The target is a flagellar FlbD family protein from Bacilli, and the binder is an antibody Fv with a heavy and a light chain.

Target sequence: MIELTKLNGETFTLHAVWIEHIQAFPDTTITLTSGKKFVVLEKPEEVKARVMTFYQTASPYSTCLHPQKEESK

Starting design: VH: QVQLVQSGAEVKKPGASVKVSCKASGYSFLSYLMHWVRQAPGQGLEWMGYIIVYIGRAKYAQNFQDRVTMTRDTSISTAYMELSRLRSDDTAVYYCARDLEEDDHDGLAYWGQGTTVTVSS VL: DIVMSQSPSSLSASVGDRVTITCKSSQSLTYSLPGVNDLAWYQQKPGKSPKLLIYWADRLESGVPDRFSGSGSGTDFTLTISSLQPEDFATYYCQQDNSWFTFGQGTKLEIK

Modelled complex:
């Protein structure tokens, strides 16, 4: 679950696995696999960061002995 | 009932600025975007931009990016559109409009009465 | 930018006629399942503000008569008035909100 903010300032939580698209149209628009669309206050890069943090904390390999580090190959 | 009441007609000279107001009532002003749309005489509708009333962040159509400023005063439920460096082809009716639903772009269900701005030397 | 093209630019018709106005977008207005289309239709009478008729291409706004209907998907959309009434003589605009916001140039519907 990640926390996001509606345009009216209300927070809500969303299962990150349901996100299909994150686009700026012109504000951040999240399209779910169901086809439902949310426009949120968070910028696209912030939403992407929250999704990445979710997968890192939810994965056994991401949270065991391998702390999060800068994106690299 | 939702109402959007705009400021009165303006006559301006080229190079001046105009600031149009839009007072909202009958709904939670903070919960919706406010759009601005103009219509030159005998022409179609032209989207100018919107403001996210809650945080005051605006997004502008490319053609207006360097001349338009959209603001609001949440204490009086009023949105503003200011257009600078006016030219004769900025003569138009300027509308404020609100989306049908919160937090989405479904369609512009509520419109102000329009503000006529005339730019002439 | 998504360009919206309406046709015809103007149309003359009689009360009781079936009228069809088309709108084409330069890019698909359909996004993910279940295939919602980001297209609205507006009516505007001289000296008046626009009025929302249809949203999501085929959803009728509250208070709009059911002689109005919308159809289409992707890039091709149609507004239909099944039996034209005297109050329907106006200019009609389509508008996309799939990416930013763009209006069609309008279709003027005149009495014959």
């Amino acid at each position: 679950m990640i926390e996001l903010t509606k345009l009216n300032g209300e927070t809500f939580t969303l299962h990150a696995v349901w996100i299909e698209h994150i686009q700026a149209f012109p504000d951040t628009t999240i399209t779910l696999t169901s086809g439902k669309k949310f426009v949120v206050l968070e910028k696209p890069e912030e939403v992407k960061a929250r999704v990445m943090t979710f997968y890192q904390t939810a994965s056994p390999y991401s949270t065991c002995l391998h702390p999060q580090k800068e994106e690299s190959k | 009932q939702v109402q959007l009441v705009q400021s009165g007609a303006e006559v301006k000279k080229p190079g001046a600025s105009v600031k149009v107001s839009c007072k909202a009532s009958g709904y939670s002003f903070l919960s919706y975007l406010m759009h601005w749309v103009r219509q030159a005489p005998g022409q179609g509708l032209e989207w100018m931009g919107y403001i996210i009333v809650y945080i005051g962040r605006a997004k502008y159509a490319q053609n207006f990016q360097d001349r338009v400023t959209m603001t609001r005063d949440t204490s009086i439920s009023t949105a503003y559109m200011e257009l600078s460096r006016l030219r004769s082809d900025d003569t138009a009716v300027y509308y404020c409009a609100r989306d049908l639903e919160e937090d989405d772009h479904d369609g512009l269900a509520y419109w102000g009465q329009g503000t006529t701005v005339t730019v002439s030397s | 930018d998504i360009v919206m093209s309406q046709s015809p630019s103007s149309l003359s018709a009689s009360v009781g006629d079936r009228v069809t106005i088309t709108c084409k977008s330069s890019q698909s207005l359909t996004y993910s399942l279940p295939g919602v289309n980001d297209l609205a239709w507006y009516q505007q009478k001289p000296g008046k503000s626009p009025k929302l008729l249809i949203y999501w291409a085929d959803r009728l706004e509250s208070g709009v008569p059911d002689r109005f209907s919308g159809s289409g998907s992707g890039t091709d959309f149609t507004l239909t008035i099944s039996s034209l009434q005297p109050e329907d003589f106006a200019t009609y605009y389509c508008q996309q909100d799939n990416s930013w916001f763009t209006f069609g140039q309008g279709t003027k519907l005149e009495i014959k």

The site combines strands with neighbouring loops. The target's loops offer nonpolar side chains at L7, F25, P26 and L41 along with the acidic D27, while one strand displays the lysines K36 and K37. At the start, heavy CDR-H2 covers much of the loop surface, light CDR-L3 meets target F25 and P26, and light CDR-L1 lies by target T31 and K37. Numbering runs sequentially along each chain and follows no antibody scheme. All structures and outcomes here are computed predictions, and real binding may differ.

The first mutant carries light Y31->H, and its predicted affinity is essentially unchanged. In this CDR-L1 position, histidine rests against target T31 and K37 just as tyrosine does, so either ring seems adequate. The starting design remains the template, meaning the best design so far, on which each new mutant is built.

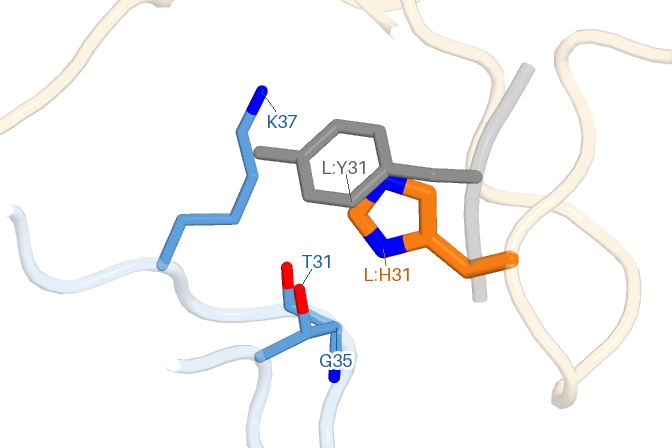
Light Y31->H is shown with the old side chain in gray, the new one in orange, and target T31, G35 and K37 in blue. These views use one predicted model apiece and draw its polar contacts as dashes; a bond that most other predictions lack is treated as absent in the text.

Heavy D103->E together with light W100->M is expected to reduce affinity sharply. In the template, heavy D103 in CDR-H3 touches target K6 and hydrogen-bonds to the backbone of target L7, while light W100 in CDR-L3 lies against target P26. The mutant cannot be placed reliably on the target, and this pair alone does not show which substitution is responsible.

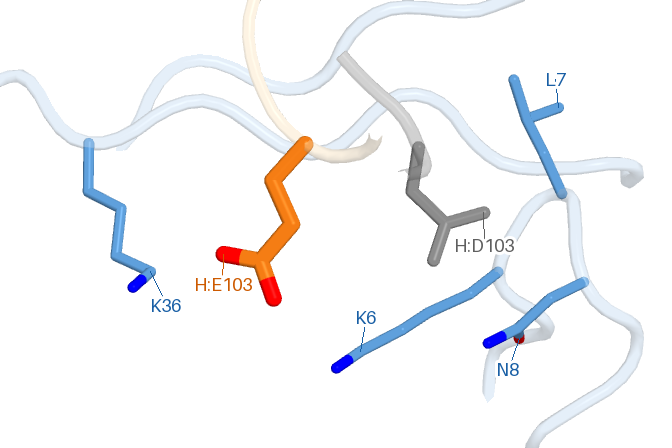
Heavy D103->E is shown with target K6, L7, N8 and K36.

On its own, light W100->L also comes out far behind in the prediction. No dependable binding geometry emerges. Aromatic faces stack well on proline rings, so the likely explanation is that target P26 favors the broad surface of tryptophan, which neither leucine nor methionine supplies.

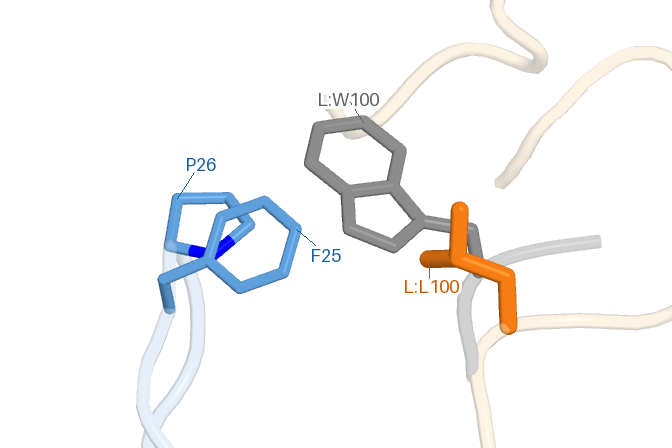
Light W100->L is shown beside target F25 and P26.

Three CDR-L1 substitutions, light Y31->H, L33->Y and P34->S, are together expected to enhance affinity. Light H31 keeps its contact with target T31 but now hydrogen-bonds to target H21 and leaves K37. Light position 33 trades a backbone hydrogen bond with target G35 for one with E20, and its new ring lies against target E20 and T33. Light S34, like the proline before it, only grazes the target.

Elsewhere, the light S32 backbone bonds to target E20, heavy H105 bonds to target T29, and heavy D106 forms a salt bridge with target K37. Removing a rigid proline may let the loop settle differently, though no single substitution can take the credit. This mutant becomes the template.

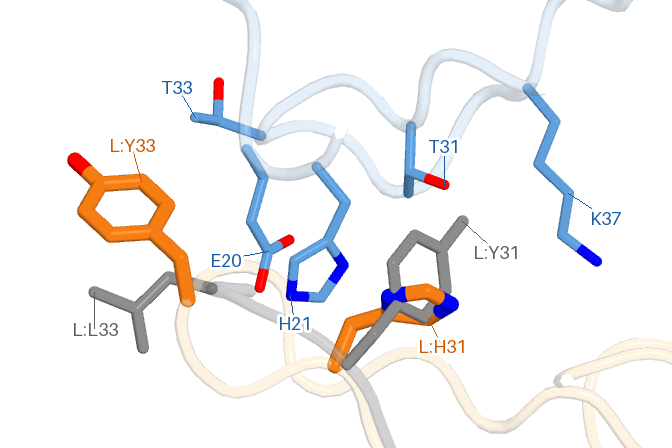
Light Y31->H and L33->Y are shown with target E20, H21, T31, T33 and K37, with the old binder overlaid on the new pose.

With light F101->D, predicted affinity is lower. The CDR-L3 phenylalanine only brushes target F25 and P26, but aspartate makes no lasting contact, and the bond from heavy H105 to target T29 disappears. The ring may help support the surrounding binder loops, a role that a small charged group would fill poorly.

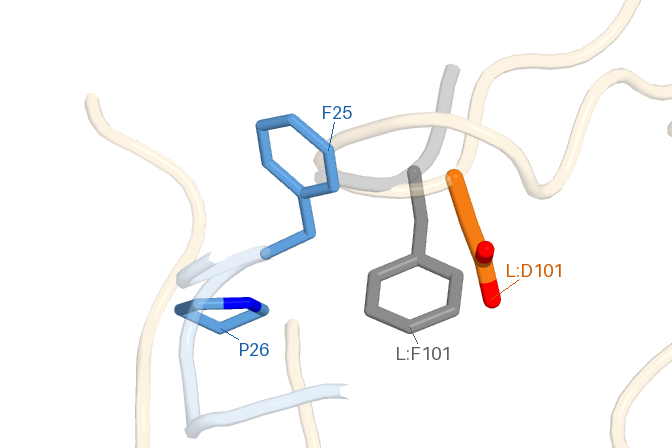
Light F101->D is shown near target F25 and P26.

Combining heavy R57->Y with light D97->W is predicted to destabilize the complex severely. The template uses heavy R57 in CDR-H2 for a salt bridge to target D27 and a hydrogen bond to the target L41 backbone, and light D97 in CDR-L3 for a salt bridge to target K37. The mutant's placement is uncertain. Exchanging two complementary charges for bulky neutral rings is a plausible cause, but their effects cannot be separated.

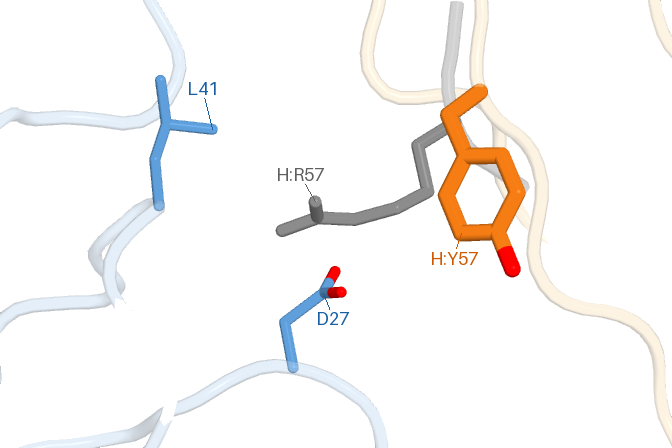
Heavy R57->Y is shown with target D27 and L41.

Heavy I52->F comes out behind in the prediction. Both side chains at this CDR-H2 position touch target L7, D27 and L41. Heavy L30 and Y54 gain contacts with target N8 and L7 respectively, but heavy R57 loses its bond to the target L41 backbone. The larger ring probably shifts its neighbours in a space that isoleucine already fits.

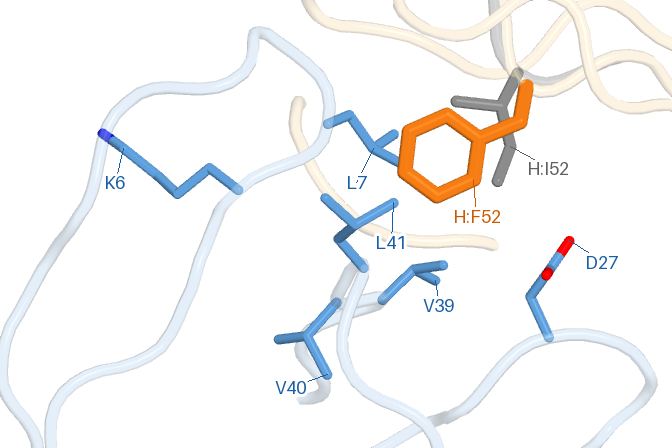
Heavy I52->F is shown among target K6, L7, D27, V39, V40 and L41.

In CDR-H3, heavy D103->N with heavy H105->I is predicted to stabilize the complex. Heavy N103 retains the contact with target K6 and the backbone pairing with V39, adds a further hydrogen bond to that backbone, and nestles against target L7 and F38. Heavy I105 gives up histidine's bond to target T29, instead lying against target K37 and V39 and bonding to K37 through its own backbone.

Heavy D106 loses its salt bridge to target K37, but light D38 and D97 gain contacts with that lysine, and light W56 meets target K36. An amide can both donate and accept hydrogen bonds, and isoleucine suits valine and the carbon stem of lysine, so the pair plausibly fits this strand more closely. Both substitutions enter the template.

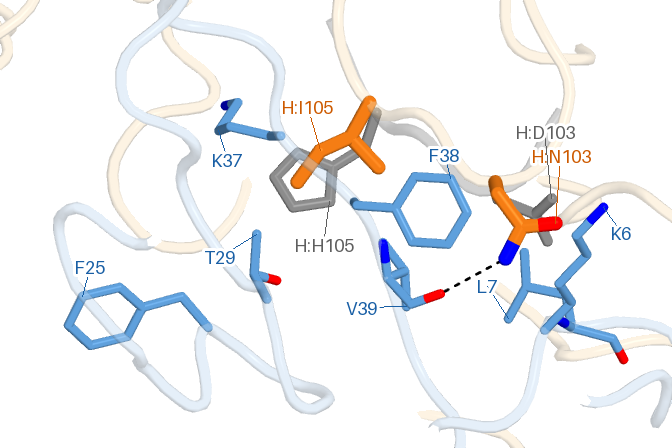
Heavy D103->N and H105->I are shown with target K6, L7, T29, K37, F38 and V39.

Heavy S31->I plus light D97->G gives much lower predicted affinity. The pair removes a CDR-H1 hydroxyl at the site of a hydrogen bond to target N8, and the carboxylate that pairs with target K37. Glycine may also loosen CDR-L3. Without a trustworthy structure for the mutant, either loss could be the cause.

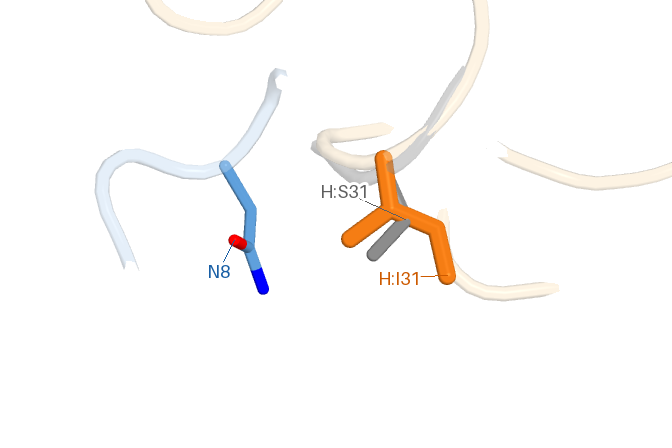
Heavy S31->I is shown next to target N8.

The mutant with heavy Y32->L and heavy I52->S falls far behind in the prediction. Heavy Y32 in CDR-H1 hardly reaches target L7, whereas heavy I52 sits against target L7, D27 and L41. Serine would presumably leave those leucines poorly covered, although the tyrosine could matter for loop shape, and the modelled arrangement is too uncertain to decide.

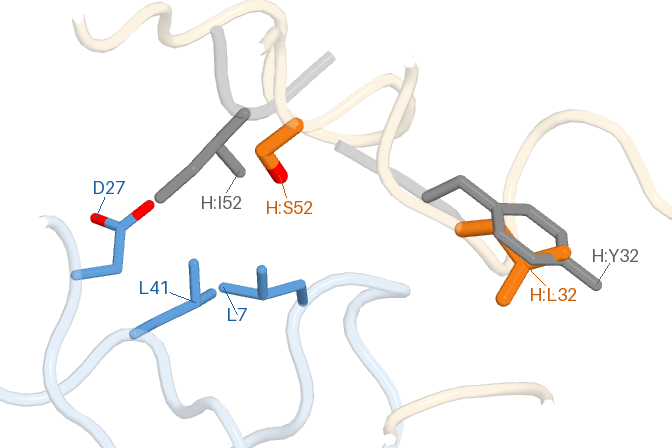
Heavy I52->S and Y32->L are shown with target L7, D27 and L41.

Heavy I52->Q is expected to reduce affinity. Glutamine still touches target L7 and forms a hydrogen bond to D27, and heavy L30 gains a contact with target N8, but position 52 no longer rests on target L41. The new polar bond apparently does not repay the lost nonpolar fit.

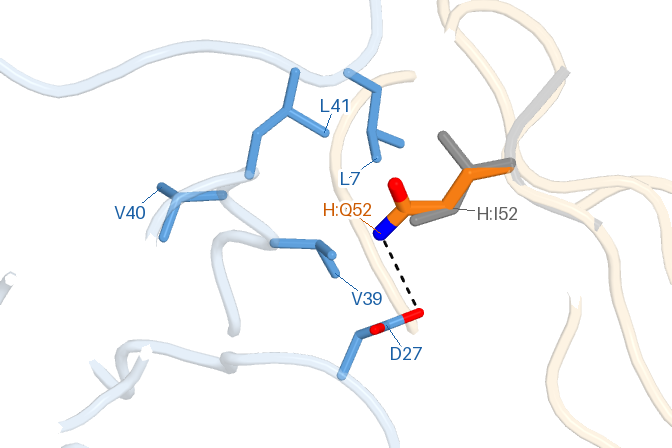
Heavy I52->Q is shown among target L7, D27, V39, V40 and L41.

Predicted affinity is far lower when heavy N103->V, light H31->L and light S34->I are combined. The two light positions keep their respective contacts with target T31 and S34. Heavy V103, however, retains only target F38, losing K6, L7 and the hydrogen bonds to V39. That makes valine the leading suspect, although it is not tested alone.

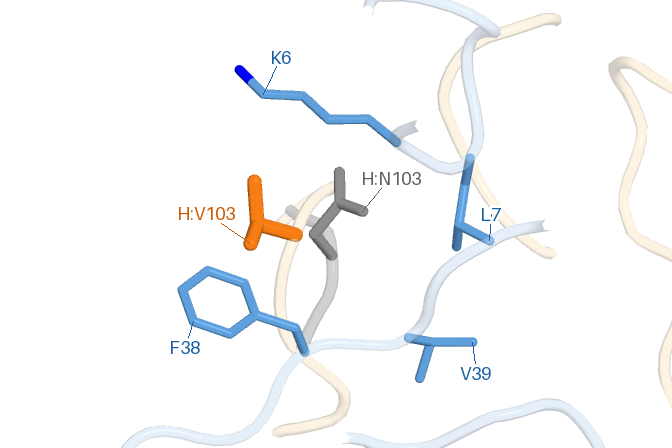
Heavy N103->V is shown with target K6, L7, F38 and V39.

Heavy D104->E comes out ahead in the prediction. This CDR-H3 residue keeps its salt bridge to target K36 and now also lies against the lysine. Next door, heavy I105 pairs backbone to backbone with target K37, and heavy L30 picks up target N8. The extra methylene probably lets the charges meet while the loop aligns with the strand. The template now includes this substitution.

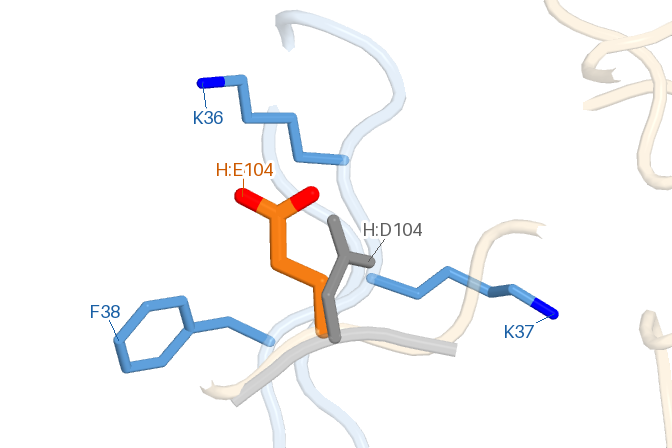
Heavy D104->E is shown beside target K36, K37 and F38.

Light S34->Y with light W56->G is predicted to destabilize the complex. Light position 34 stays at the fringe with either side chain, while glycine in CDR-L2 loses tryptophan's cover over target G35 and K36. Light H31 gains contacts with target G35 and K37, but heavy N103 and I105 lose hydrogen bonds to the target backbone, and heavy L30 leaves target N8. The missing tryptophan seems the likelier cause.

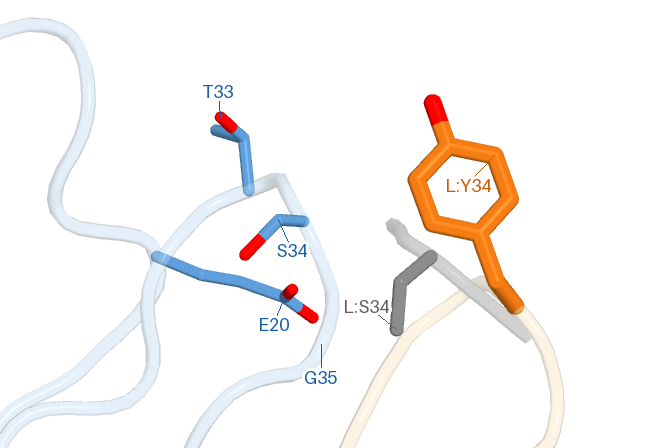
Light S34->Y is shown near target E20, T33, S34 and G35.

In CDR-L3, light N98->Y and light F101->V together lower the predicted affinity. Neither original residue makes more than a glancing contact. Light Y98 gains a backbone hydrogen bond to target K37, and light V101 makes no stable contact. Meanwhile, target K37 loses its salt bridge with light D97 and its packing with light D38, and light S99 leaves target F25. One or both original residues may therefore serve to position their neighbours.

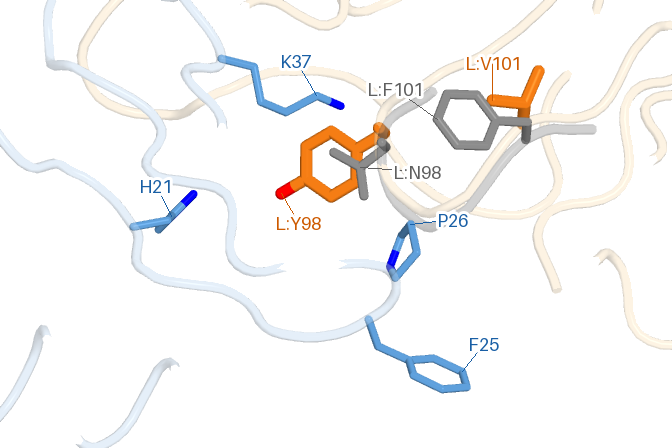
Light N98->Y and F101->V are shown with target H21, F25, P26 and K37.

Light H31->S with light D38->Y comes out about level in the prediction. In CDR-L1, serine exchanges contact with target T31 for a hydrogen bond to E20. Tyrosine gives up the salt bridge to target K37 but lies against K37 and G35 and bonds to the G35 backbone. Light S32 and N98 gain hydrogen bonds to target E20 and K37 respectively, while light D97 loses its bonds to that lysine and heavy I105 no longer leans on it. Gains and losses seem to cancel, and the template is kept.

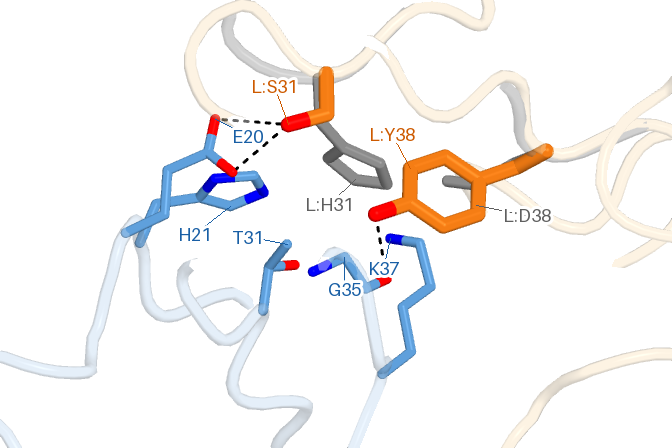
Light D38->Y and H31->S are shown with target E20, H21, T31, G35 and K37.

The best design overall carries light Y31->H, L33->Y and P34->S with heavy D103->N, D104->E and H105->I. Its predicted affinity is much higher than that of the starting design, and its interface is modelled with confidence.

Final design: VH: QVQLVQSGAEVKKPGASVKVSCKASGYSFLSYLMHWVRQAPGQGLEWMGYIIVYIGRAKYAQNFQDRVTMTRDTSISTAYMELSRLRSDDTAVYYCARDLEENEIDGLAYWGQGTTVTVSS VL: DIVMSQSPSSLSASVGDRVTITCKSSQSLTHSYSGVNDLAWYQQKPGKSPKLLIYWADRLESGVPDRFSGSGSGTDFTLTISSLQPEDFATYYCQQDNSWFTFGQGTKLEIK

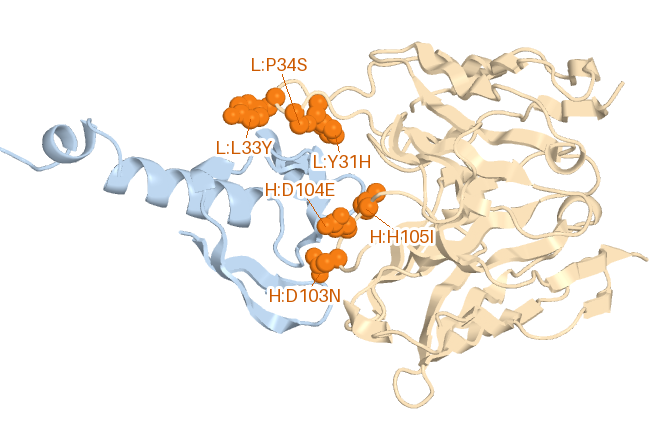
The whole final complex is shown with the target in pale blue, the binder in pale orange, and side chains that differ from the start as orange spheres.

On the target's loops, the predictions favor closely fitted nonpolar groups: tryptophan at light 100 against target P26, and isoleucine at heavy 52 against target L7 and L41. Beside them, heavy Y50, R57 and K59 supply a hydroxyl and positive charges for target D27. Along the strand from target K36 to V39, they favor an amide at heavy 103, a long acidic side chain at heavy 104 and a branched nonpolar one at heavy 105, with hydrogen bonds between the two backbones. Light W56 covers target K36, light D38 and D97 offer acids to target K37, and the light H31, Y33 and S34 combination brings CDR-L1 against target E20 and T33.

The predictions argue against an aromatic or polar residue at heavy 52, an aliphatic one at light 100, and removing the partners of target D27 or K37 without compensating contacts. They also favor keeping light F101, which scarcely meets the target but appears to support residues that do.